# Side-chain replacements in a minibinder against a DUF3055 domain-containing protein

The binder covered a mixed surface on its target, a DUF3055 domain-containing protein. Aromatic and aliphatic side chains from loops and strands offered nonpolar contact, interspersed with acidic residues and a lysine. The starting design was a helical minibinder of 84 residues. All structures and binding outcomes described here came from computation, not measurement.

Target sequence: MEIFEKLYDEQEKVKVRFTGFTTEQTRYDFGIVYTNMFFGKPLVVCMQTGRSALLDPKDLEDSEYLKSAFKITDEKQAEDLIEFFHSAIQGVPYEPQYE

Starting binder sequence: SRFKRIVKVLRREAKSAKTELGKLMVAYALRKIAKALKKAAKTMPKKEAIKYLKQLLDIAKGMDVGHIEDHIDYIKRAIKKVAN

Predicted complex (target, then binder):
Amino acid sequence: MEIFEKLYDEQEKVKVRFTGFTTEQTRYDFGIVYTNMFFGKPLVVCMQTGRSALLDPKDLEDSEYLKSAFKITDEKQAEDLIEFFHSAIQGVPYEPQYE
Amino acid sequence: SRFKRIVKVLRREAKSAKTELGKLMVAYALRKIAKALKKAAKTMPKKEAIKYLKQLLDIAKGMDVGHIEDHIDYIKRAIKKVAN
């Protein structure tokens, strides 16, 4: 008799992009996981805090989403991050899997 | 049935998840169980599979997490496919 219920057990070989940048006041380190888990939207992880969120190009138009997801309170830092992600978030896989 | 237990657990986890990543993982589990229900509908009553899928849909609709609409859409399509 099994005493636990498996919900999923998935394996995926994925590209992960580790990227970092600095401003005069702050350093950021991000991991960008190009997974198929979330309908082709990459999972972005702040490597310093562990905070994570999905980011697609439309999310970069929502600065409040980014500030909330990564707990950024300084507007200049948020603006710098948005600009950085515009250059880093490219070619979100289009092929959604509806299986 | 195991789906009754699974749906109960996922409903509880959806309410208790605190972090964006935790919520995303509940949403991922909802998708995987919806896929399993689609498959199980070949050997269980379709009405029963649709019942559980609708419960998964209700859970997803109540979640406050980024891009939950993708999961909602997936479950809706799963219901439509089983009903056909």

Binder helix 1 met target Glu5 and Leu7, while helix 2 ran across target Tyr8, the Met37 to Phe39 loop and the strand carrying Leu54. A binder loop lay near target Asp59, and helix 4 reached target Phe39, Lys41, Tyr98 and Glu99. Each variant was made from, and compared with, the best design up to that point, called the parent. All replacements were in the binder.

## Charge pairs and packing along the helices

Variant 1 combined R5E and L24I. Binder Arg5, in helix 1, had formed a salt bridge with target Glu5, and Leu24, in helix 2, had rested against target Phe38 and Leu54. The pair was predicted to be harmful and was dropped. The new glutamate made no stable target contact, while the isoleucine kept the leucine's partners and added target Ala53. Charge repulsion or the poorer fit of a β-branched residue in a helix could each have been responsible.

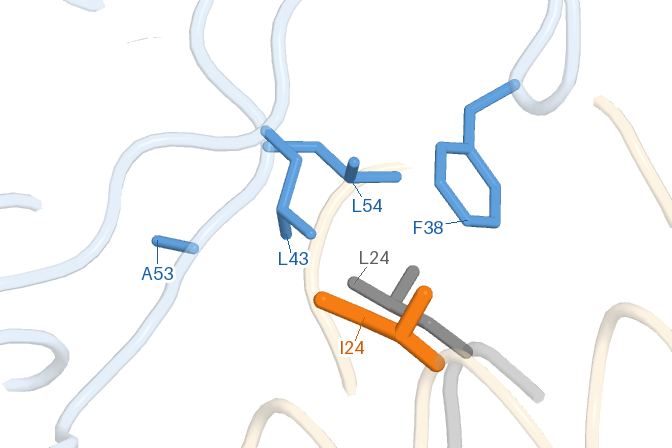
L24I is shown with target Phe38, Leu43, Ala53 and Leu54, with the old side chain gray, the new one orange and target residues blue. Here and below, any dashes link polar atoms that lie close in one sampled model; some don't hold up in repeat predictions, and the text doesn't count them.

Variant 2 carried D70I and Y74F in helix 4. Both original residues had touched target Phe39; the aspartate also paired with target Lys41, and the tyrosine lay against target Glu99. The change was predicted to be very harmful, and the binder could no longer be placed reliably. Loss of the charge pair or of the tyrosine hydroxyl may have mattered, but the two effects could not be separated.

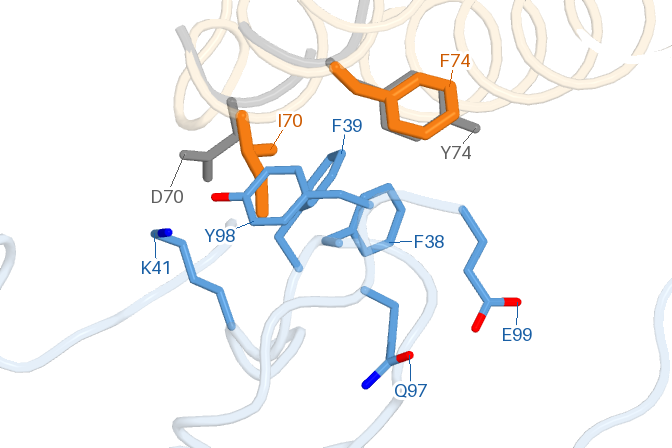
D70I and Y74F are laid onto the parent's pose, near target Phe39, Lys41, Tyr98 and Glu99.

In variant 3, R2E replaced a helix 1 arginine paired with target Glu5, and A29K replaced a helix 2 alanine touching target Tyr8. Together they were predicted to be strongly harmful, leaving no dependable model of the complex. Plausibly, the glutamate repelled the arginine's former partner, or the long lysine did not fit where a methyl group had sat.

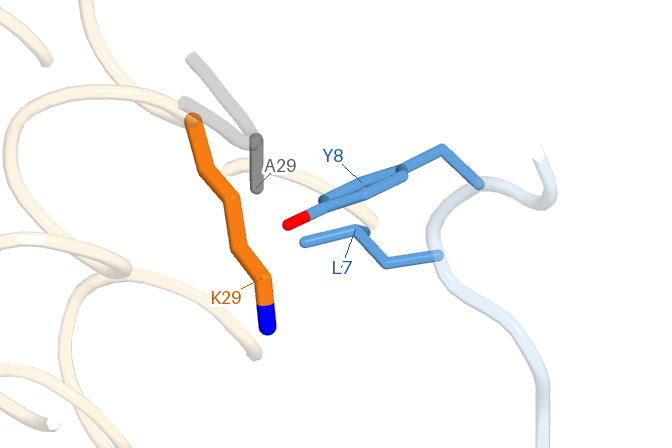
A29K is shown beside target Leu7 and Tyr8.

Variant 4 joined K35L with D70Y. Binder Lys35, in helix 2, had lain against target Glu99, and binder Asp70 against target Phe39 and Lys41. The predicted effect was severely harmful, and the binding arrangement became uncertain. Each replacement removed a charge next to an opposite one on the target, a loss that added nonpolar surface may not have repaid.

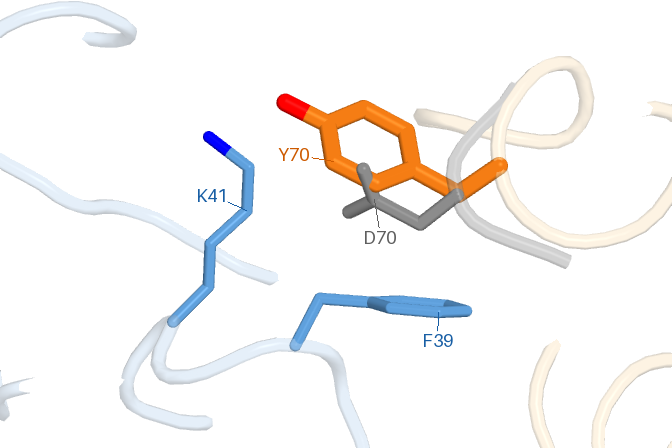
D70Y is shown with target Phe39 and Lys41.

Variant 5 introduced K32P and R77E. Binder Lys32, in helix 2, had touched target Tyr8 and formed a salt bridge with target Glu10, while binder Arg77, in helix 4, had leaned on target Tyr98. This combination was predicted to be very harmful, with no trustworthy placement on the target. Proline lacks the amide hydrogen needed within a helix and may have distorted it, although the new negative charge near target Glu99 could also have contributed.

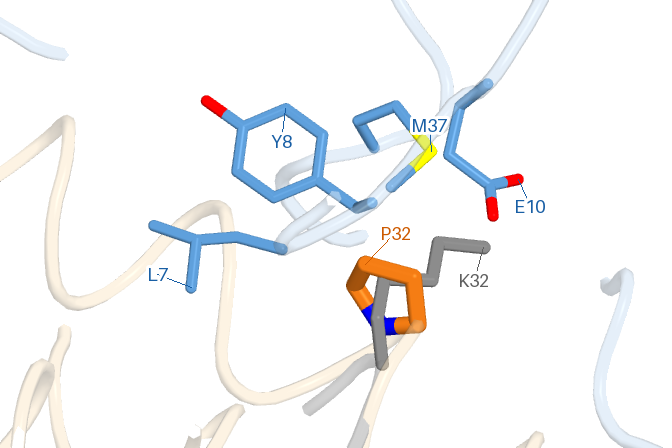
K32P is shown among target Leu7, Tyr8, Glu10 and Met37.

## The helix 2 face and its aromatic neighbors

Variant 6, still built on the starting design, combined E20I and H71F. Binder Glu20, in helix 2, had sat against target Ser52 and Ala53, and binder His71, in helix 4, against target Phe39. The pair was predicted to be helpful, and this variant became the parent. Both new residues kept those contacts, with the isoleucine extending to target Ala69 and the phenylalanine to target Phe38. Binder Arg31 also gained a hydrogen bond to the backbone of target Asn36. Nonpolar side chains probably matched these patches better, though neither replacement could be credited alone.

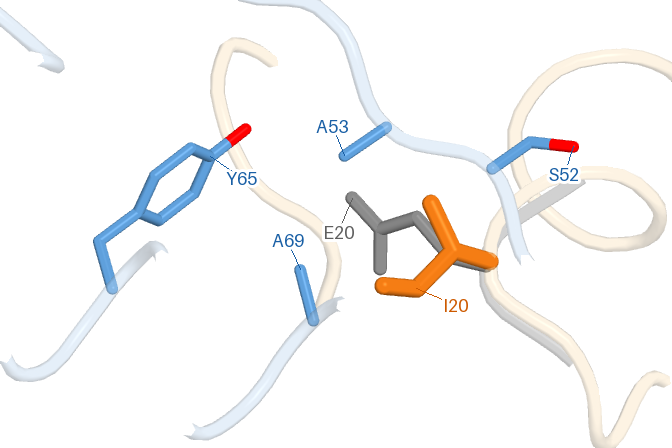
E20I is shown with target Ser52, Ala53, Tyr65 and Ala69.

Variant 7 made the single replacement K32M, at the lysine that touched target Tyr8 and paired with target Glu10. It was predicted to be harmless but offered no gain, so the parent was retained. Methionine contacted both partners without the salt bridge, and the polar links from binder Lys35 and Lys38 to target Glu99 also disappeared. Packing by a long side chain therefore seemed sufficient at position 32.

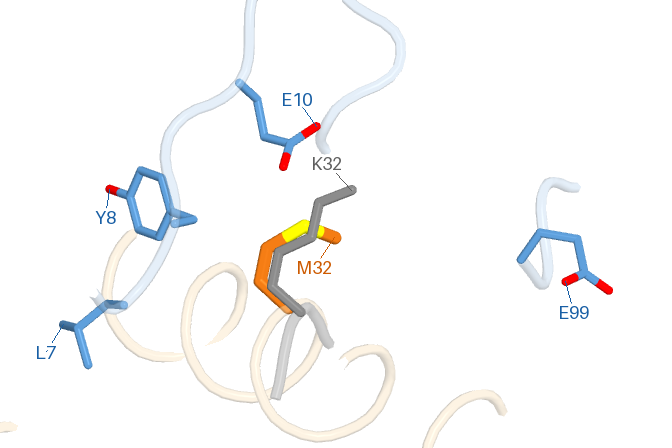
K32M is shown with target Leu7, Tyr8, Glu10 and Glu99.

In variant 8, I20K replaced the isoleucine resting on target Ser52, Ala53 and Ala69. The lysine was predicted to be harmful. It only grazed target Ser52, Ser68 and Ala69. This isolated change suggested that a compact nonpolar group suited these small residues better than a flexible, charged one, consistent with the earlier move away from glutamate.

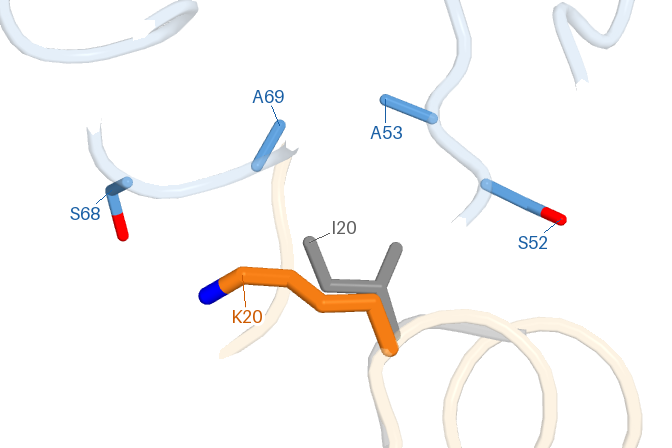
I20K is shown near target Ser52, Ala53, Ser68 and Ala69.

Variant 9 paired K32Q with Y74S. The lysine had engaged target Tyr8 and Glu10, and the tyrosine target Phe39 and Glu99. The outcome was predicted to be harmful. Glutamine stayed against target Tyr8 and hydrogen-bonded to Glu10, whereas serine kept only target Phe39. Binder Arg31 also lost its hydrogen bonds to the target backbone. Since the charge at position 32 had appeared dispensable, removal of the aromatic ring was the likelier cause, although glutamine need not behave like methionine.

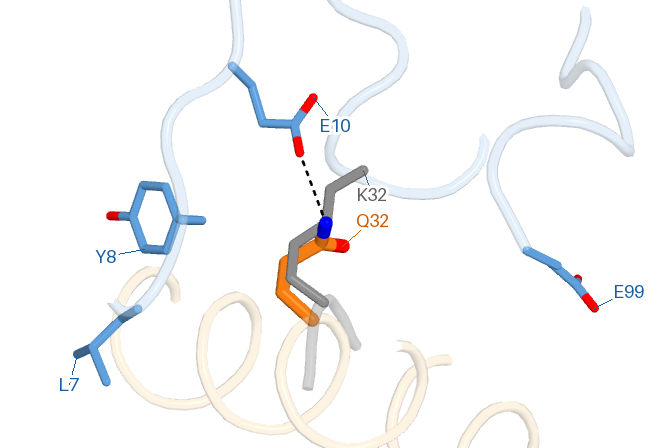
K32Q is shown beside target Leu7, Tyr8, Glu10 and Glu99.

Variant 10 carried V26L and Y28H in helix 2. The valine had no persistent target contact, while the tyrosine lay against target Tyr8 and Met37. These replacements were predicted to be harmful. The leucine likewise stayed off the target, and histidine kept the tyrosine's partners while adding a hydrogen bond to target Glu10. Binder Met25 and Ala29 gained packing, but binder Arg31 lost its bond to target Asn36. These mixed changes did not clearly explain the result.

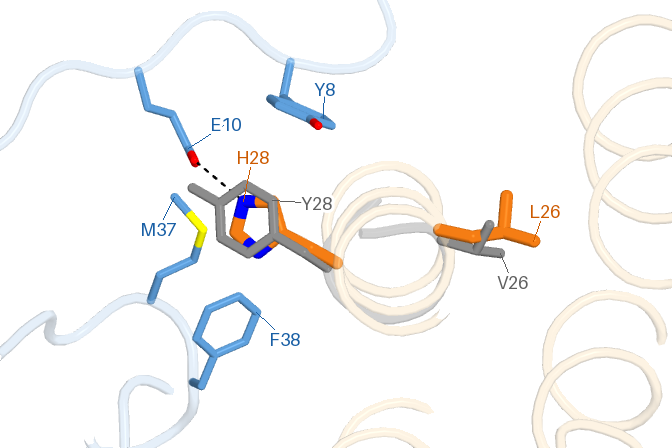
Y28H and V26L are shown with target Tyr8, Glu10, Met37 and Phe38.

## The target's phenylalanine loop and C-terminal tail

Variant 11 combined R31S and F71I. The helix 2 arginine had bonded to the backbone of target Asn36 and Met37 and touched Phe39, while the binder's phenylalanine had met target Phe38 and Phe39. The pair was predicted to be highly harmful, and no reliable bound structure emerged. Serine was probably too short to reach the backbone, and isoleucine lacked an aromatic face, so either could have loosened the modelled hold on this loop.

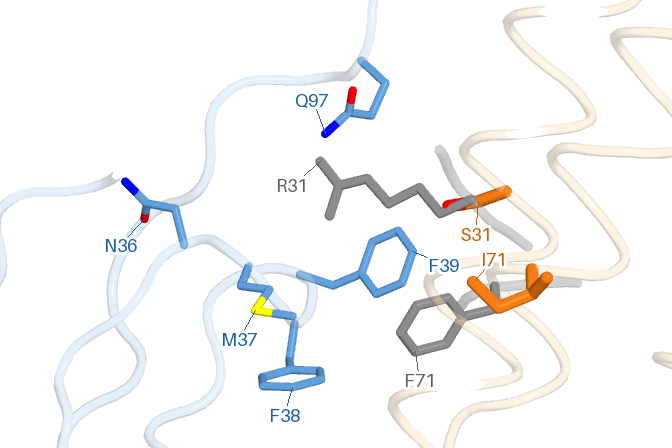
R31S and F71I are shown around target Asn36, Met37, Phe38 and Phe39.

Variant 12 contained only R77W, at the helix 4 arginine lying against target Tyr98. Tryptophan was predicted to be helpful and was carried forward. It contacted both Tyr98 and Glu99 of the target, although binder Lys38 lost its hydrogen bond to the latter's backbone. The broad, rigid indole ring probably gave the target's tail a better packing surface.

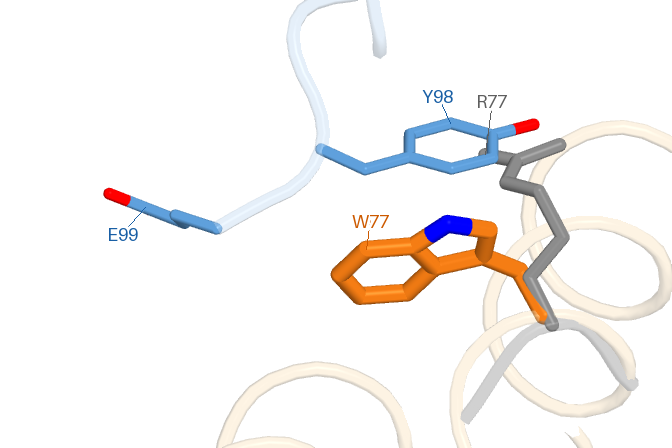
R77W is shown beside target Tyr98 and Glu99.

In variant 13, K35M and D70K replaced residues that formed salt bridges with target Glu99 and Lys41, respectively. Relative to the new parent, this was predicted to be very harmful. Both new side chains still touched their partners, but the salt bridges were gone, and binder Lys70 now faced a like charge. Every variant lacking Asp70 had fared much worse, suggesting that its charge mattered, though each had also carried another replacement.

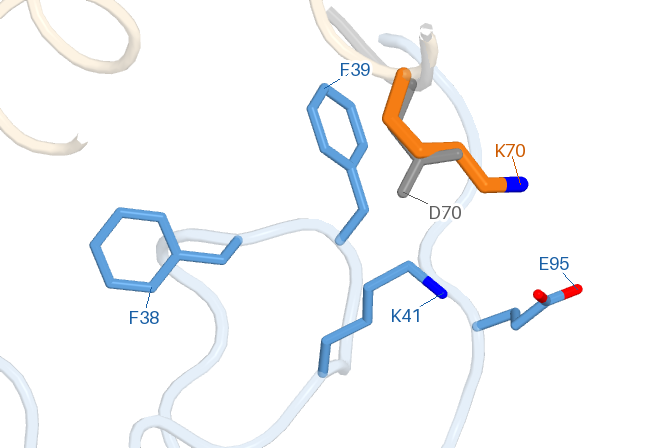
D70K is shown with target Phe38, Phe39, Lys41 and Glu95.

Variant 14 made the single replacement L24A, at the helix 2 leucine seated against target Phe38 and Leu54. On its own, it was predicted to be strongly harmful. Alanine still touched both residues, while binder His67 lost its packing against target Asp59. A methyl group probably left this hydrophobic site underfilled, even with the same partners in reach.

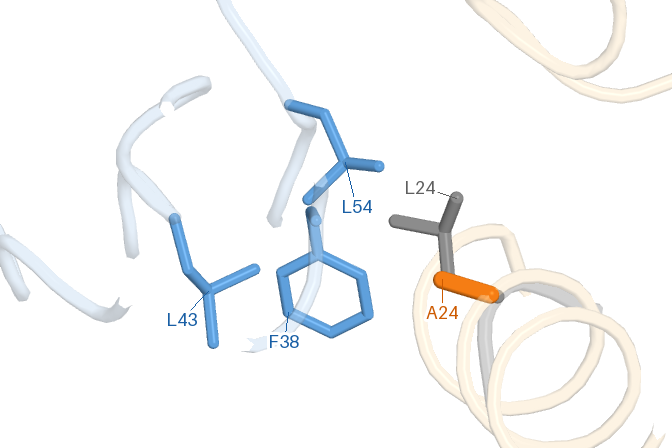
L24A is shown among target Phe38, Leu43 and Leu54.

Variant 15 joined R31Q with W77R. The arginine had bonded to the backbone of target Asn36 and Met37 and rested on Phe39, and the tryptophan had covered target Tyr98 and Glu99. A severely harmful effect was predicted. Glutamine made only glancing contact with target Met37 and Phe39, while the restored arginine touched and hydrogen-bonded to target Tyr98. Undoing R77W presumably explained part of the decline, and loss of the backbone bonds from position 31 may have added to it.

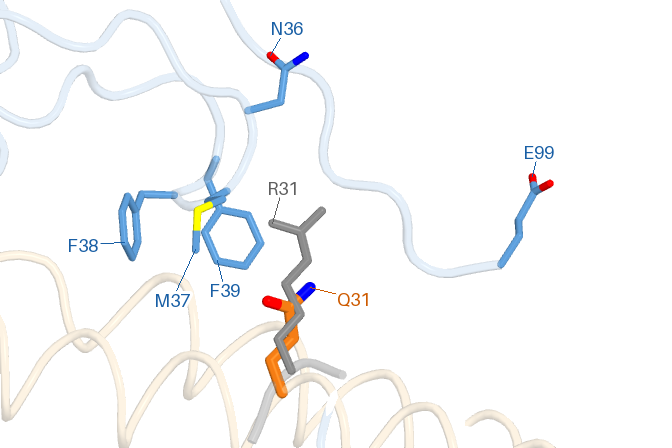
R31Q is shown with target Asn36, Met37, Phe38 and Phe39.

## Helix 1 and the binder loop

Variant 16 combined E13Q and G66K. Binder Glu13, in helix 1, had no lasting target contact, and Gly66, in the binder loop, only brushed target Leu54 and Tyr65. The pair was predicted to be helpful, and both replacements were kept. The glutamine remained off the interface, whereas the lysine lay against target Asp59 and Tyr65 and formed salt bridges with Asp59 and Asp62. Neighboring binder His67 gave up its packing against target Asp59 but kept a hydrogen bond to it. The new charge pairs were the likeliest explanation, although G66K was not tested alone.

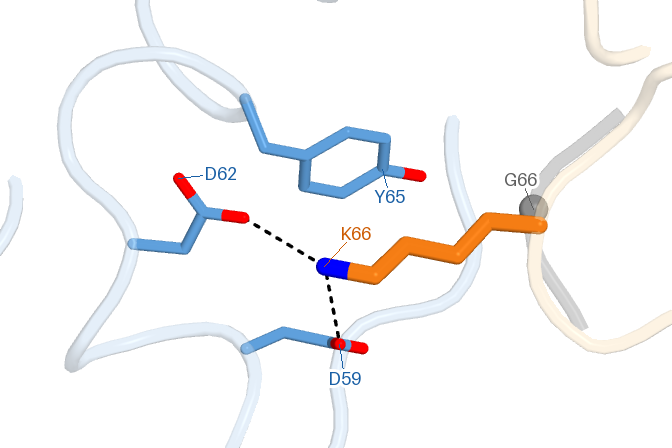
G66K is shown with target Asp59, Asp62 and Tyr65.

## The interface as a whole

Variant 16 was the best design overall and was predicted to be far better than the start. It carried E13Q, E20I, G66K, H71F and R77W, and its interface was modelled with confidence.

Final binder sequence: SRFKRIVKVLRRQAKSAKTILGKLMVAYALRKIAKALKKAAKTMPKKEAIKYLKQLLDIAKGMDVKHIEDFIDYIKWAIKKVAN

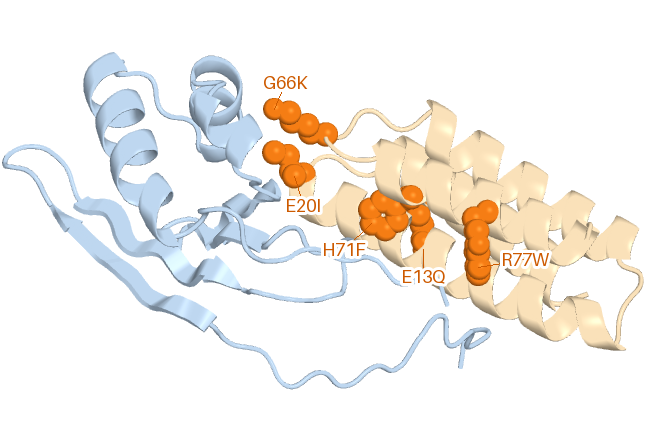
The final complex is shown with the target pale blue, the binder pale orange and the side chains that differ from the start as orange spheres.

The predictions favored well-filled nonpolar contacts. Single replacements gave the clearest support, for binder Leu24 against target Phe38 and Leu54, binder Ile20 against target Ala53 and Ala69, and binder Trp77 against the target's tail. Position 32 accepted either lysine or methionine. Paired replacements pointed less directly to phenylalanine at binder position 71 and tyrosine at positions 28 and 74.

Around this packing, and again on paired evidence, the predictions favored complementary polar groups: binder Arg31 reaching the target's loop backbone, binder Asp70 opposite target Lys41, and positive side chains at binder positions 2, 5, 35 and 66 facing target acids. They disfavored shrinking Leu24 or putting lysine at position 20, along with designs that brought like charges together, shortened Arg31, crowded Ala29 or placed proline within helix 2.